Mutations in a nanobody directed at a Dabb family protein

The starting design was a nanobody modelled against a Dabb family protein from Oscillospiraceae. All structures and outcomes here were computed by prediction, and none was measured.

Target sequence: MIRHIVMWKLTDEAKNSNLQGFVADLQSKFKALIGLVDGLMEIELGLTYEASDYPLVLCCKFTSKEALEGYQVHPAHLAIKDCIKKNTSARIAADYEA

Starting nanobody sequence: QVQLVETGGGLVQPGGSLRLSCAASGFTGNILAMGWARQVPGKGLEWVSYIFADGLTFYQDSVKGRFTISRDNAKSTVYLQMNSLKPEDTAVYYCATAEESRRTGPVRRSWGQGTQVTVSS

Predicted complex (target, then binder):
Amino acid sequence: MIRHIVMWKLTDEAKNSNLQGFVADLQSKFKALIGLVDGLMEIELGLTYEASDYPLVLCCKFTSKEALEGYQVHPAHLAIKDCIKKNTSARIAADYEA
Amino acid sequence: QVQLVETGGGLVQPGGSLRLSCAASGFTGNILAMGWARQVPGKGLEWVSYIFADGLTFYQDSVKGRFTISRDNAKSTVYLQMNSLKPEDTAVYYCATAEESRRTGPVRRSWGQGTQVTVSS
């Protein structure tokens, strides 16, 4: 199993607008990828409950490294990614086997 | 019970157009997305297009620029406008939904019965 963890810094505009609505809409879109993206088992988006430089967090579980690679280039994921780029200013990621 | 009813299939000449419709009813949770997959003869099922609850869309590369997905939220209906049809678009087209009954519950996928699209001289 492969875990894919991504964290983002939010733009000031994103932090000062309807942030909870933005996150809820994004989580809905990510969940809709289950059954659409081969090998995507679990996906979860949330905000840190305490202050963080990287408060937007995505946690994914894939069946294999190949499934993660397919997700990275999948057109449905790329469409969601464009929405995220508009509201974020930095990204870090970790991939590990569990 | 979720019910999905597809309409709009048929026989059309190459270069022609068809508009598929899919009306959803009987859902008990939130519809996260709706879309179209197709079963091409001799091949497996493949996703064609998908529209998320907020209107964001994606398309398979082979149909991009020719097909347009849209949704009427008031009618819980998704449409697929298919232009410049080619013989390789011949397939049974299935409507599908992704639904959740609770915010933390599992995603449930439901399928229609399919509608035949045949592109032939």

The nanobody sat on a mostly helical face of the target. Its CDR2 residues Tyr50, Phe52, Leu56 and Phe58 covered a largely nonpolar patch that included target Ala32, Leu33, Leu36, Pro75, Ala76, Ala79 and Ile80. Binder Leu32 in CDR1 and Trp47 in the framework added packing, while binder Asp54 and Glu100 formed salt bridges with target Lys29 and Lys31, respectively.

Numbering runs sequentially along each chain, without an antibody scheme. Each mutant was made from the template, the best design up to that point, and compared with it.

Mutant 1. In the p.Leu56Gly variant, predicted binding was far weaker than in the template. Binder Leu56 had rested against target Lys29, Ala79 and Ile80, and the mutant found no reliable binding position. Glycine has no side chain, so it probably left this patch uncovered and may have loosened CDR2.

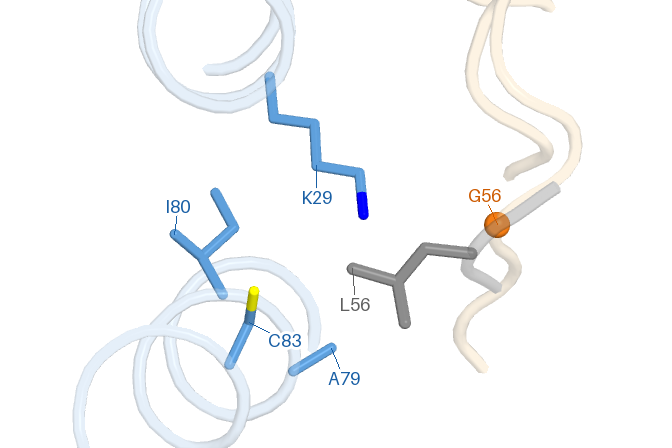
Close-up of p.Leu56Gly with target Lys29, Ala79, Ile80 and Cys83, the old side chain in gray, the new in orange and target residues in blue. These views use one predicted model apiece and draw its polar contacts as dashes; the description keeps to bonds found in a majority of the models.

Mutant 2. The p.Asp54Tyr mutant looked like a large step backward in the prediction. Binder Asp54 had both leaned on target Lys29 and paired with its charge. With tyrosine, no dependable complex emerged. Losing the charge, adding a bulky ring, or both could have been responsible.

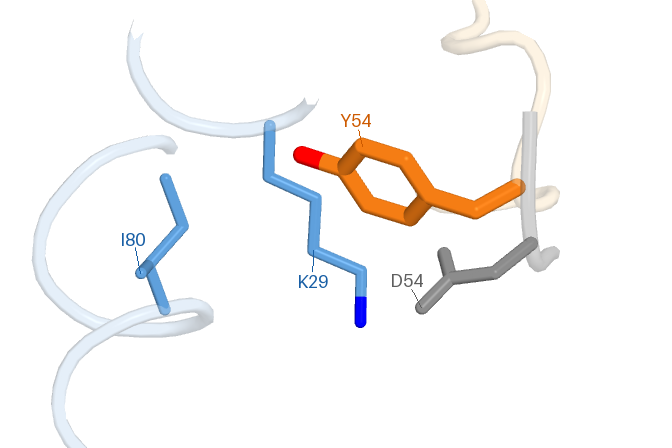
Close-up of p.Asp54Tyr with target Lys29 and Ile80.

Mutant 3. After p.Leu32Tyr, the binder was predicted to hold the target far more loosely than the template did. Binder Leu32 had fitted against target Ser28, Lys31 and Ala32, whereas the mutant's placement was uncertain. A long ring with a polar tip was probably hard to accommodate so close to the helix.

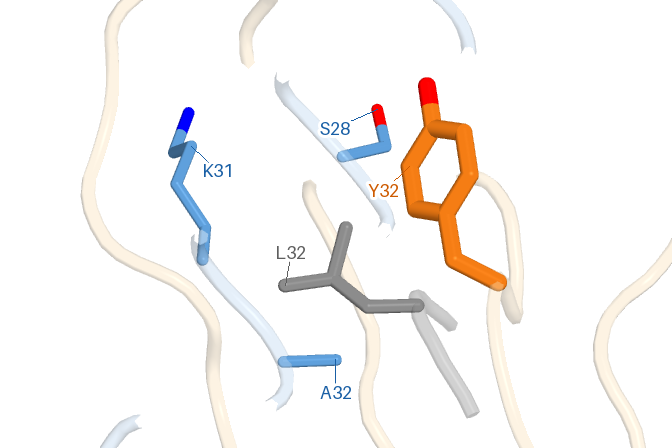
Close-up of p.Leu32Tyr with target Ser28, Lys31 and Ala32.

Mutant 4. With p.Arg103Lys, the modelled association was about as strong as the template's, and the template was kept. Binder Arg103 in CDR3 had made a backbone hydrogen bond to target Lys31, while lysine kept the positive charge but made no lasting contact. That hydrogen bond appeared dispensable.

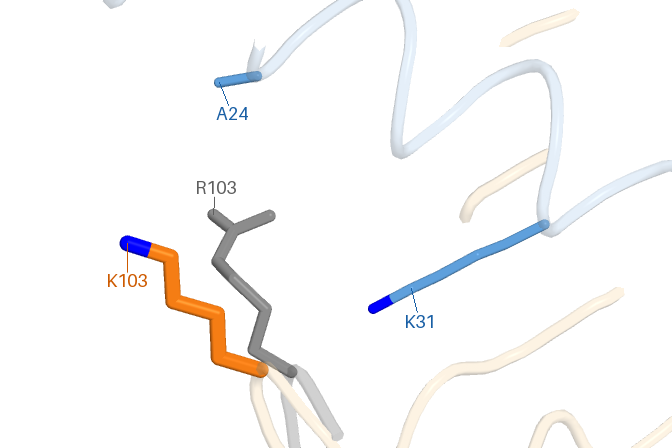
Close-up of p.Arg103Lys with target Ala24 and Lys31.

Mutant 5. The p.Phe58Met mutant was a predicted improvement and became the template. Binder Phe58 had touched target Leu36, His74, Pro75 and Ala76, and methionine retained only Pro75 and Ala76. A flexible nonpolar chain may have settled more easily here, but the contacts alone did not explain the gain.

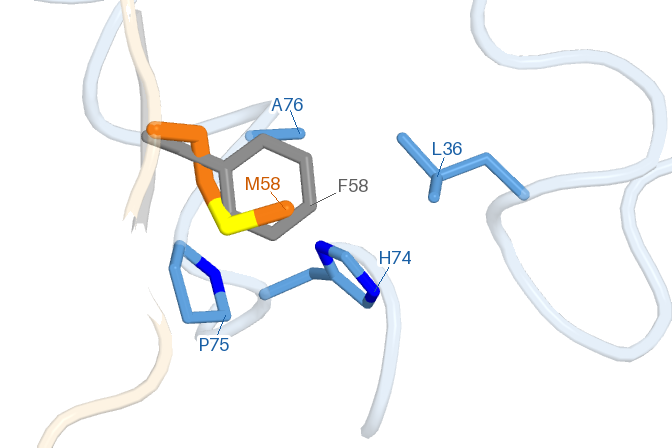
Close-up of p.Phe58Met with target Leu36, His74, Pro75 and Ala76.

Mutant 6. After p.Leu56Asn, the computed grip on the target was much looser than the template's. Leucine's packing against target Lys29, Ala79 and Ile80 gave way to a complex with no settled arrangement. Asparagine is close to leucine in size, so its neutral, polar amide was probably a poor replacement for the hydrocarbon.

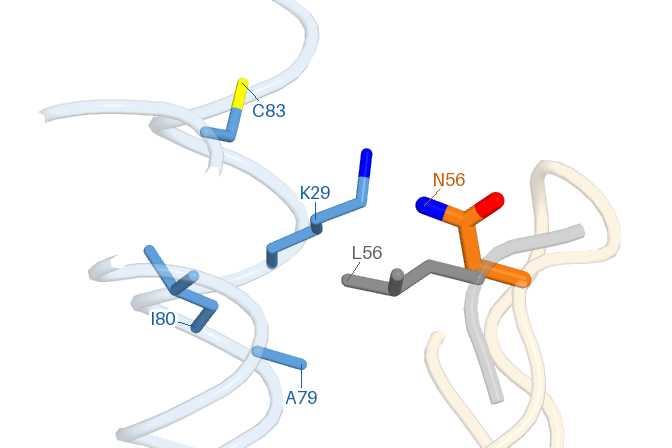
Close-up of p.Leu56Asn with target Lys29, Ala79, Ile80 and Cys83.

Mutant 7. In the p.Leu32Thr + p.Asp54Trp + p.Leu56Met variant, expected binding fell far below the template's. The mutations replaced binder Leu32 on target Lys31 and Ala32, the acid paired with target Lys29, and the leucine over target Ala79 and Ile80. No trustworthy binding position remained. Tryptophan recalled the aromatic substitution in mutant 2, but no single mutation could be blamed.

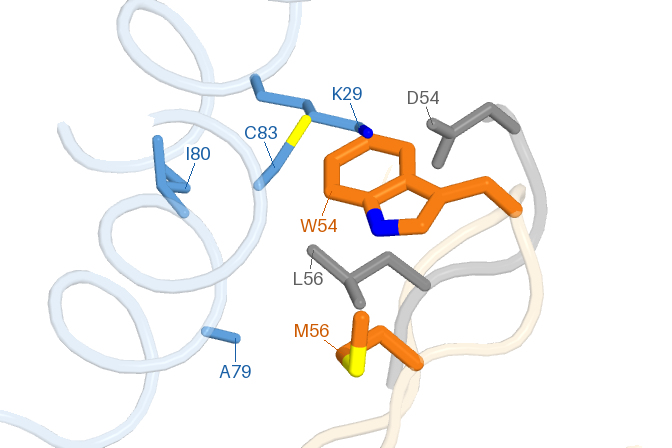
Close-up of p.Leu56Met and p.Asp54Trp with target Lys29, Ala79, Ile80 and Cys83.

Mutant 8. The p.Phe52Trp + p.Asp54Thr + p.Leu56Asp mutant looked like a wash in the prediction and was not carried forward. Binder Trp52 gave up phenylalanine's contacts with target Ala32 and Leu33, kept Lys29 and Ile80, reached Ala76 and Ala79, and hydrogen-bonded to the Lys29 backbone. Binder Thr54 lay against target Asp25 and Lys29, and binder Asp56 took over the salt bridge to Lys29. In CDR3, Glu100 and Arg102 gained contacts with target Lys31. The roles seemed to have been redistributed, with the acid moving along the loop and the larger ring covering surface that Leu56 had left.

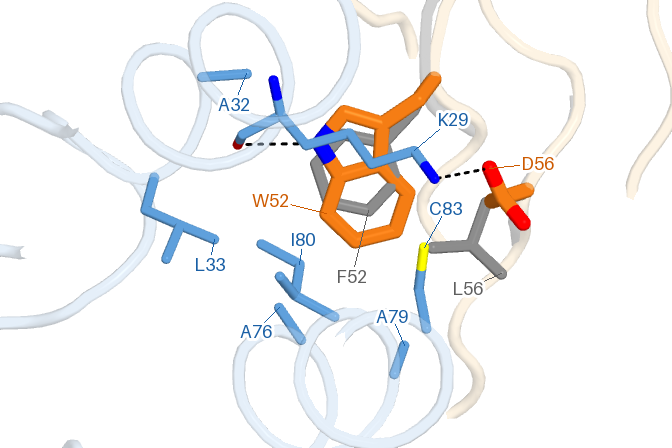
Close-up of p.Phe52Trp and p.Leu56Asp with target Lys29, Ala32, Leu33, Ala76, Ala79, Ile80 and Cys83.

Mutant 9. After p.Tyr50Gly + p.Met58Phe + p.Thr104Gly, the binder was predicted to hold on more tightly than the template, which it replaced. Binder Tyr50 had packed against target Ala32 and Leu36 and hydrogen-bonded to the Ala32 backbone, while Gly50 made no persistent contact. The restored Phe58 added target Leu36 to Pro75 and Ala76, and binder Gly104 just grazed target Lys31. Binder Phe52 lost target Leu33, and binder Leu56 lost target Ile80. Removing bulk may have let the binder seat better, though this mutant alone could not apportion the credit.

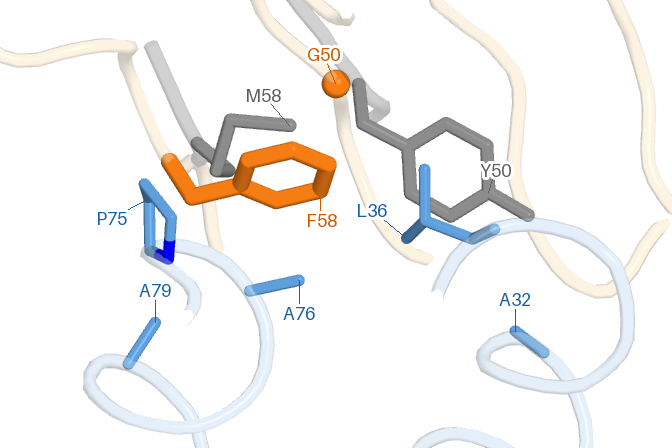
Close-up of p.Met58Phe and p.Tyr50Gly with target Ala32, Leu36, Pro75, Ala76 and Ala79.

Mutant 10. In the p.Leu32Val variant, computed binding roughly matched the template's, and leucine stayed. The shorter valine touched target Ser28 instead of Lys31 and Ala32. Binder Glu100 traded its salt bridge with target Lys31 for a hydrogen bond to Ser28, and binder Arg103 reached target Ala24 and paired with Asp25. Binder Phe52 lost target Ala32, and binder Gly105 lost its backbone hydrogen bond to target Lys31. Gains and losses apparently cancelled.

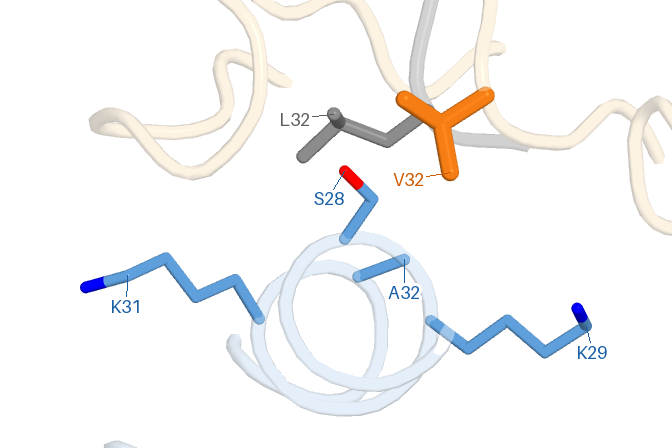
Close-up of p.Leu32Val with target Ser28, Lys29, Lys31 and Ala32.

Mutant 11. The p.Gly50Tyr mutant was a major setback in the model. Tyrosine regained its hydrogen bond to the target Ala32 backbone and its packing on Ala32 and Leu36. Binder Phe52, Asp54 and Leu56 also picked up target Leu33, Lys29 and Ile80, respectively. These added contacts did not explain the decline, although the ring may have imposed a strained fit. This single reversal showed that Gly50 mattered to the template from mutant 9.

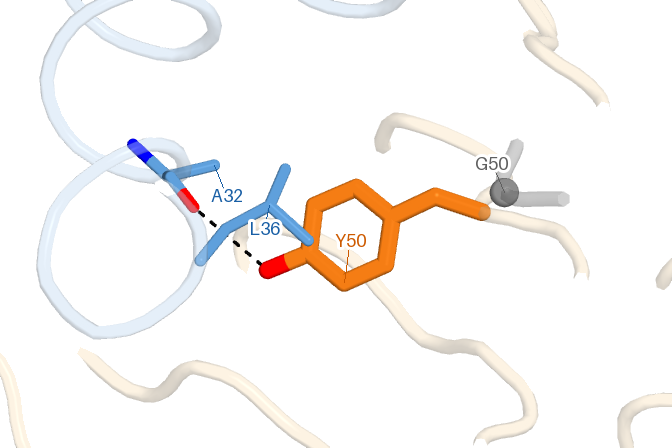
Close-up of p.Gly50Tyr with target Ala32 and Leu36.

Mutant 12. After p.Gly29Phe, the predicted hold was far looser than the template's. Neither residue at this CDR1 position stayed in contact with the target, yet the binder shifted. Binder Leu32 came off target Lys31 and Ala32, and binder Leu56 off target Cys83. The effect was presumably indirect, perhaps through the ring reshaping CDR1.

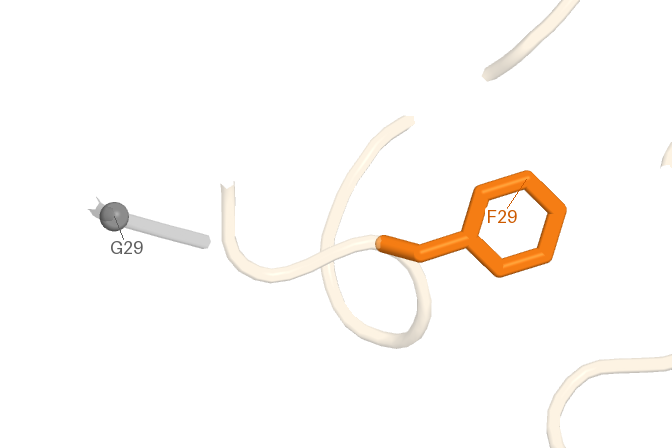
Close-up of p.Gly29Phe, with the old binder laid onto the new pose and no target residue near enough to draw.

Mutant 13. With p.Phe52Lys, the expected interaction was much weaker than in the template. Binder Phe52 had sat among target Lys29, Ala32 and Ile80, and the mutant could not be placed with confidence. Lysine probably suffered from bringing a charge into a nonpolar site, next to the like charge of target Lys29.

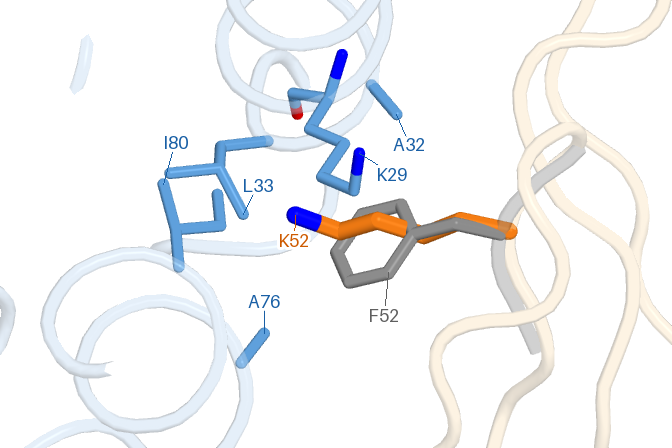
Close-up of p.Phe52Lys, laid onto the earlier design's pose, with target Lys29, Ala32, Leu33, Ala76 and Ile80.

Mutant 14. The p.Leu56Ile mutant came out about even in the prediction, so the template stood. Binder Leu56 had touched target Lys29, Ala79 and Cys83, while isoleucine kept only Lys29. Set beside glycine and asparagine, this suggested that nonpolar bulk against the lysine's hydrocarbon stem mattered more than exact shape.

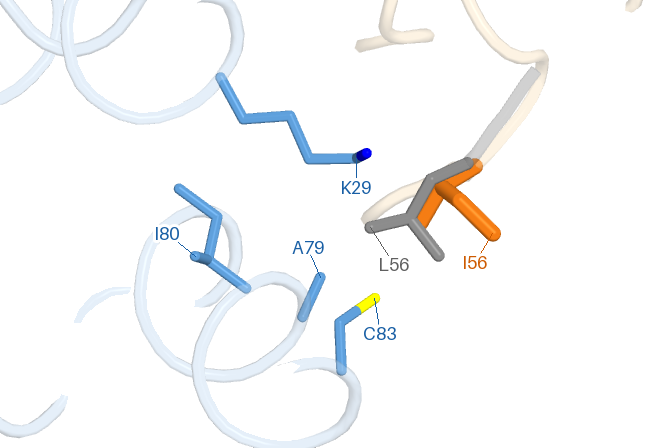
Close-up of p.Leu56Ile with target Lys29, Ala79, Ile80 and Cys83.

Mutant 15. After p.Phe52Ile + p.Phe58Met + p.Gly105Arg, the modelled binder held on far less tightly than the template and had no well-defined position. Both rings covering the nonpolar patch were gone, and arginine replaced a glycine whose backbone had hydrogen-bonded to target Lys31. Methionine had helped in mutant 5, but with Tyr50 still present, and the three effects could not be separated here.

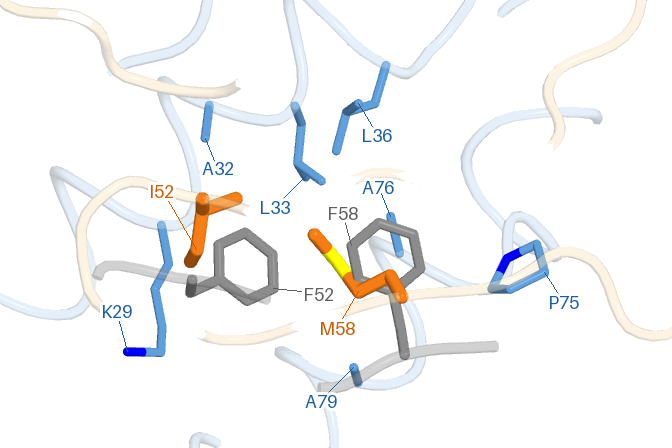
Close-up of p.Phe52Ile and p.Phe58Met with target Lys29, Ala32, Leu33, Leu36, Pro75, Ala76 and Ala79.

Mutant 16. In the p.Gly29Leu variant, predicted binding was stronger than in the template, and the mutation was carried forward. Like glycine, binder Leu29 had no steady contact with the target. Elsewhere, binder Trp47 gained target His74, and binder Phe52 gained target Leu33 and Ala76. Leucine may have steadied CDR1 in a way the larger, stiffer phenylalanine could not.

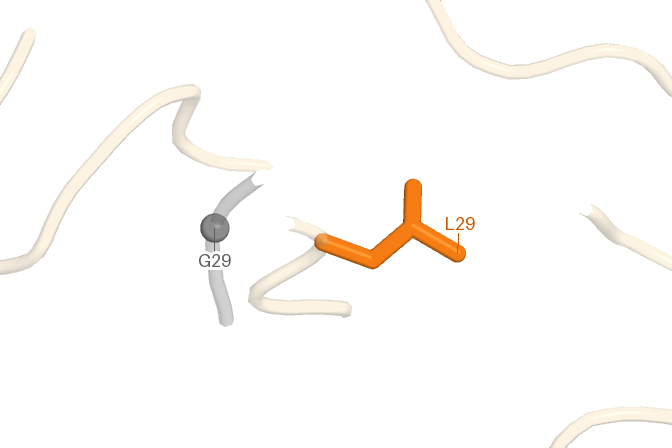
Close-up of p.Gly29Leu, with the old binder laid onto the new pose and no target residue near enough to draw.

Mutant 17. The p.Phe52Arg + p.Phe58Tyr + p.Tyr59Ile mutant looked far worse in the prediction, and yielded no credible complex. Binder Phe52 had contacted target Lys29, Ala32, Leu33, Ala76 and Ile80. Binder Phe58 had covered target Leu36, Pro75 and Ala76, while binder Tyr59 only brushed Pro75. A positive charge at position 52 was a plausible cause, given mutant 13, but the other mutations could have contributed.

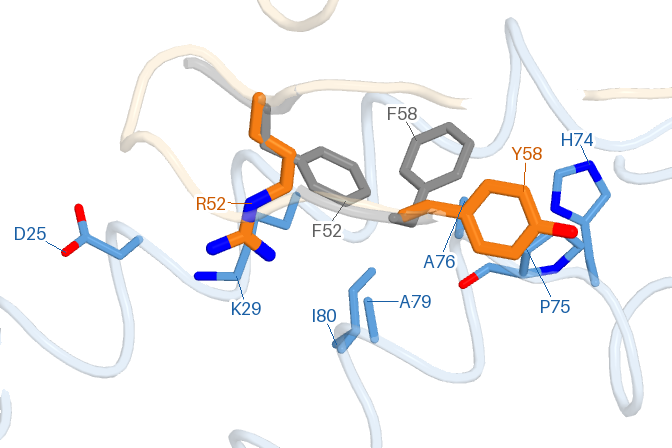
Close-up of p.Phe52Arg and p.Phe58Tyr, laid onto the earlier design's pose, with target Asp25, Lys29, His74, Pro75, Ala76, Ala79 and Ile80.

Mutant 18. After p.Leu32Phe + p.Tyr59Phe + p.Gly105Arg, the binder was expected to hold on more loosely than the template. Binder Phe32 added target Ser28 to Lys31 and Ala32, and binder Phe59 still only skimmed target Pro75. Binder Arg105 lost glycine's faint touch on target Lys31, and binder Glu100 lost both its packing and its salt bridge there. Either the new ring or the new charge might have disturbed that pairing.

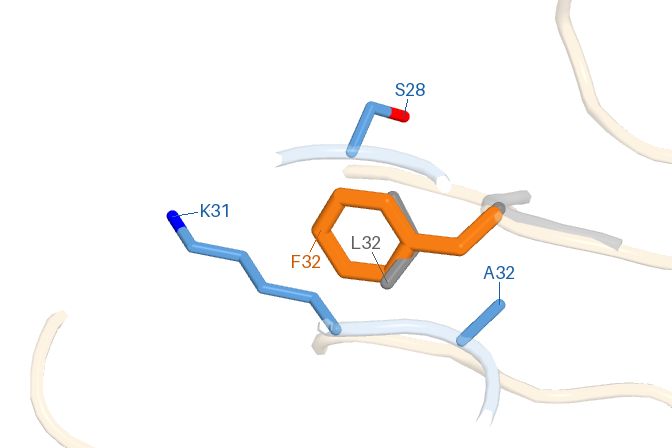
Close-up of p.Leu32Phe with target Ser28, Lys31 and Ala32.

The best design overall was mutant 16, which differed from the start by p.Gly29Leu + p.Tyr50Gly + p.Thr104Gly. Its interface was modelled with confidence, and its predicted binding was far better than the starting design's.

Final nanobody sequence: QVQLVETGGGLVQPGGSLRLSCAASGFTLNILAMGWARQVPGKGLEWVSGIFADGLTFYQDSVKGRFTISRDNAKSTVYLQMNSLKPEDTAVYYCATAEESRRGGPVRRSWGQGTQVTVSS

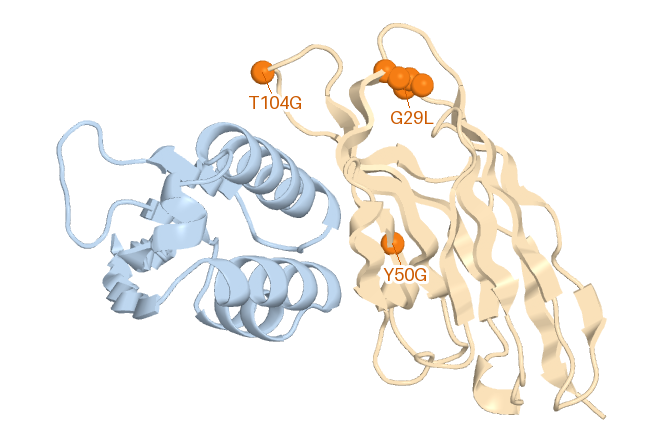
The whole final complex, with the target in pale blue, the binder in pale orange and side chains that differ from the start as orange spheres.

The predictions favored a nonpolar core, with an aromatic ring at binder position 52 among target Ala32, Leu33, Ala76 and Ile80. Binder Phe58 covered target Leu36, Pro75 and Ala76, where methionine also served alongside Tyr50, and binder Trp47 met target Leu36 and His74. Binder positions 32 and 56 suited compact aliphatic side chains: leucine or valine at 32, and leucine or isoleucine at 56. Aspartate at 56 was tolerated together with Trp52 and Thr54.

Around that core, the final model paired binder Asp54 with target Lys29, Glu100 with target Lys31, and Arg109 with target Asp38, although Asp54 also lay near the like charge of target Asp25. Binder Ala98 and Val107 added packing along the helix. Glycine at binder position 50 and leucine at 29 were favored despite making no steady contact themselves.

The predictions argued against a positive charge at binder position 52, large rings at 32 or 54, glycine or asparagine at 56, phenylalanine at 29, and tyrosine at 50 alongside Phe58, even though that tyrosine added contacts.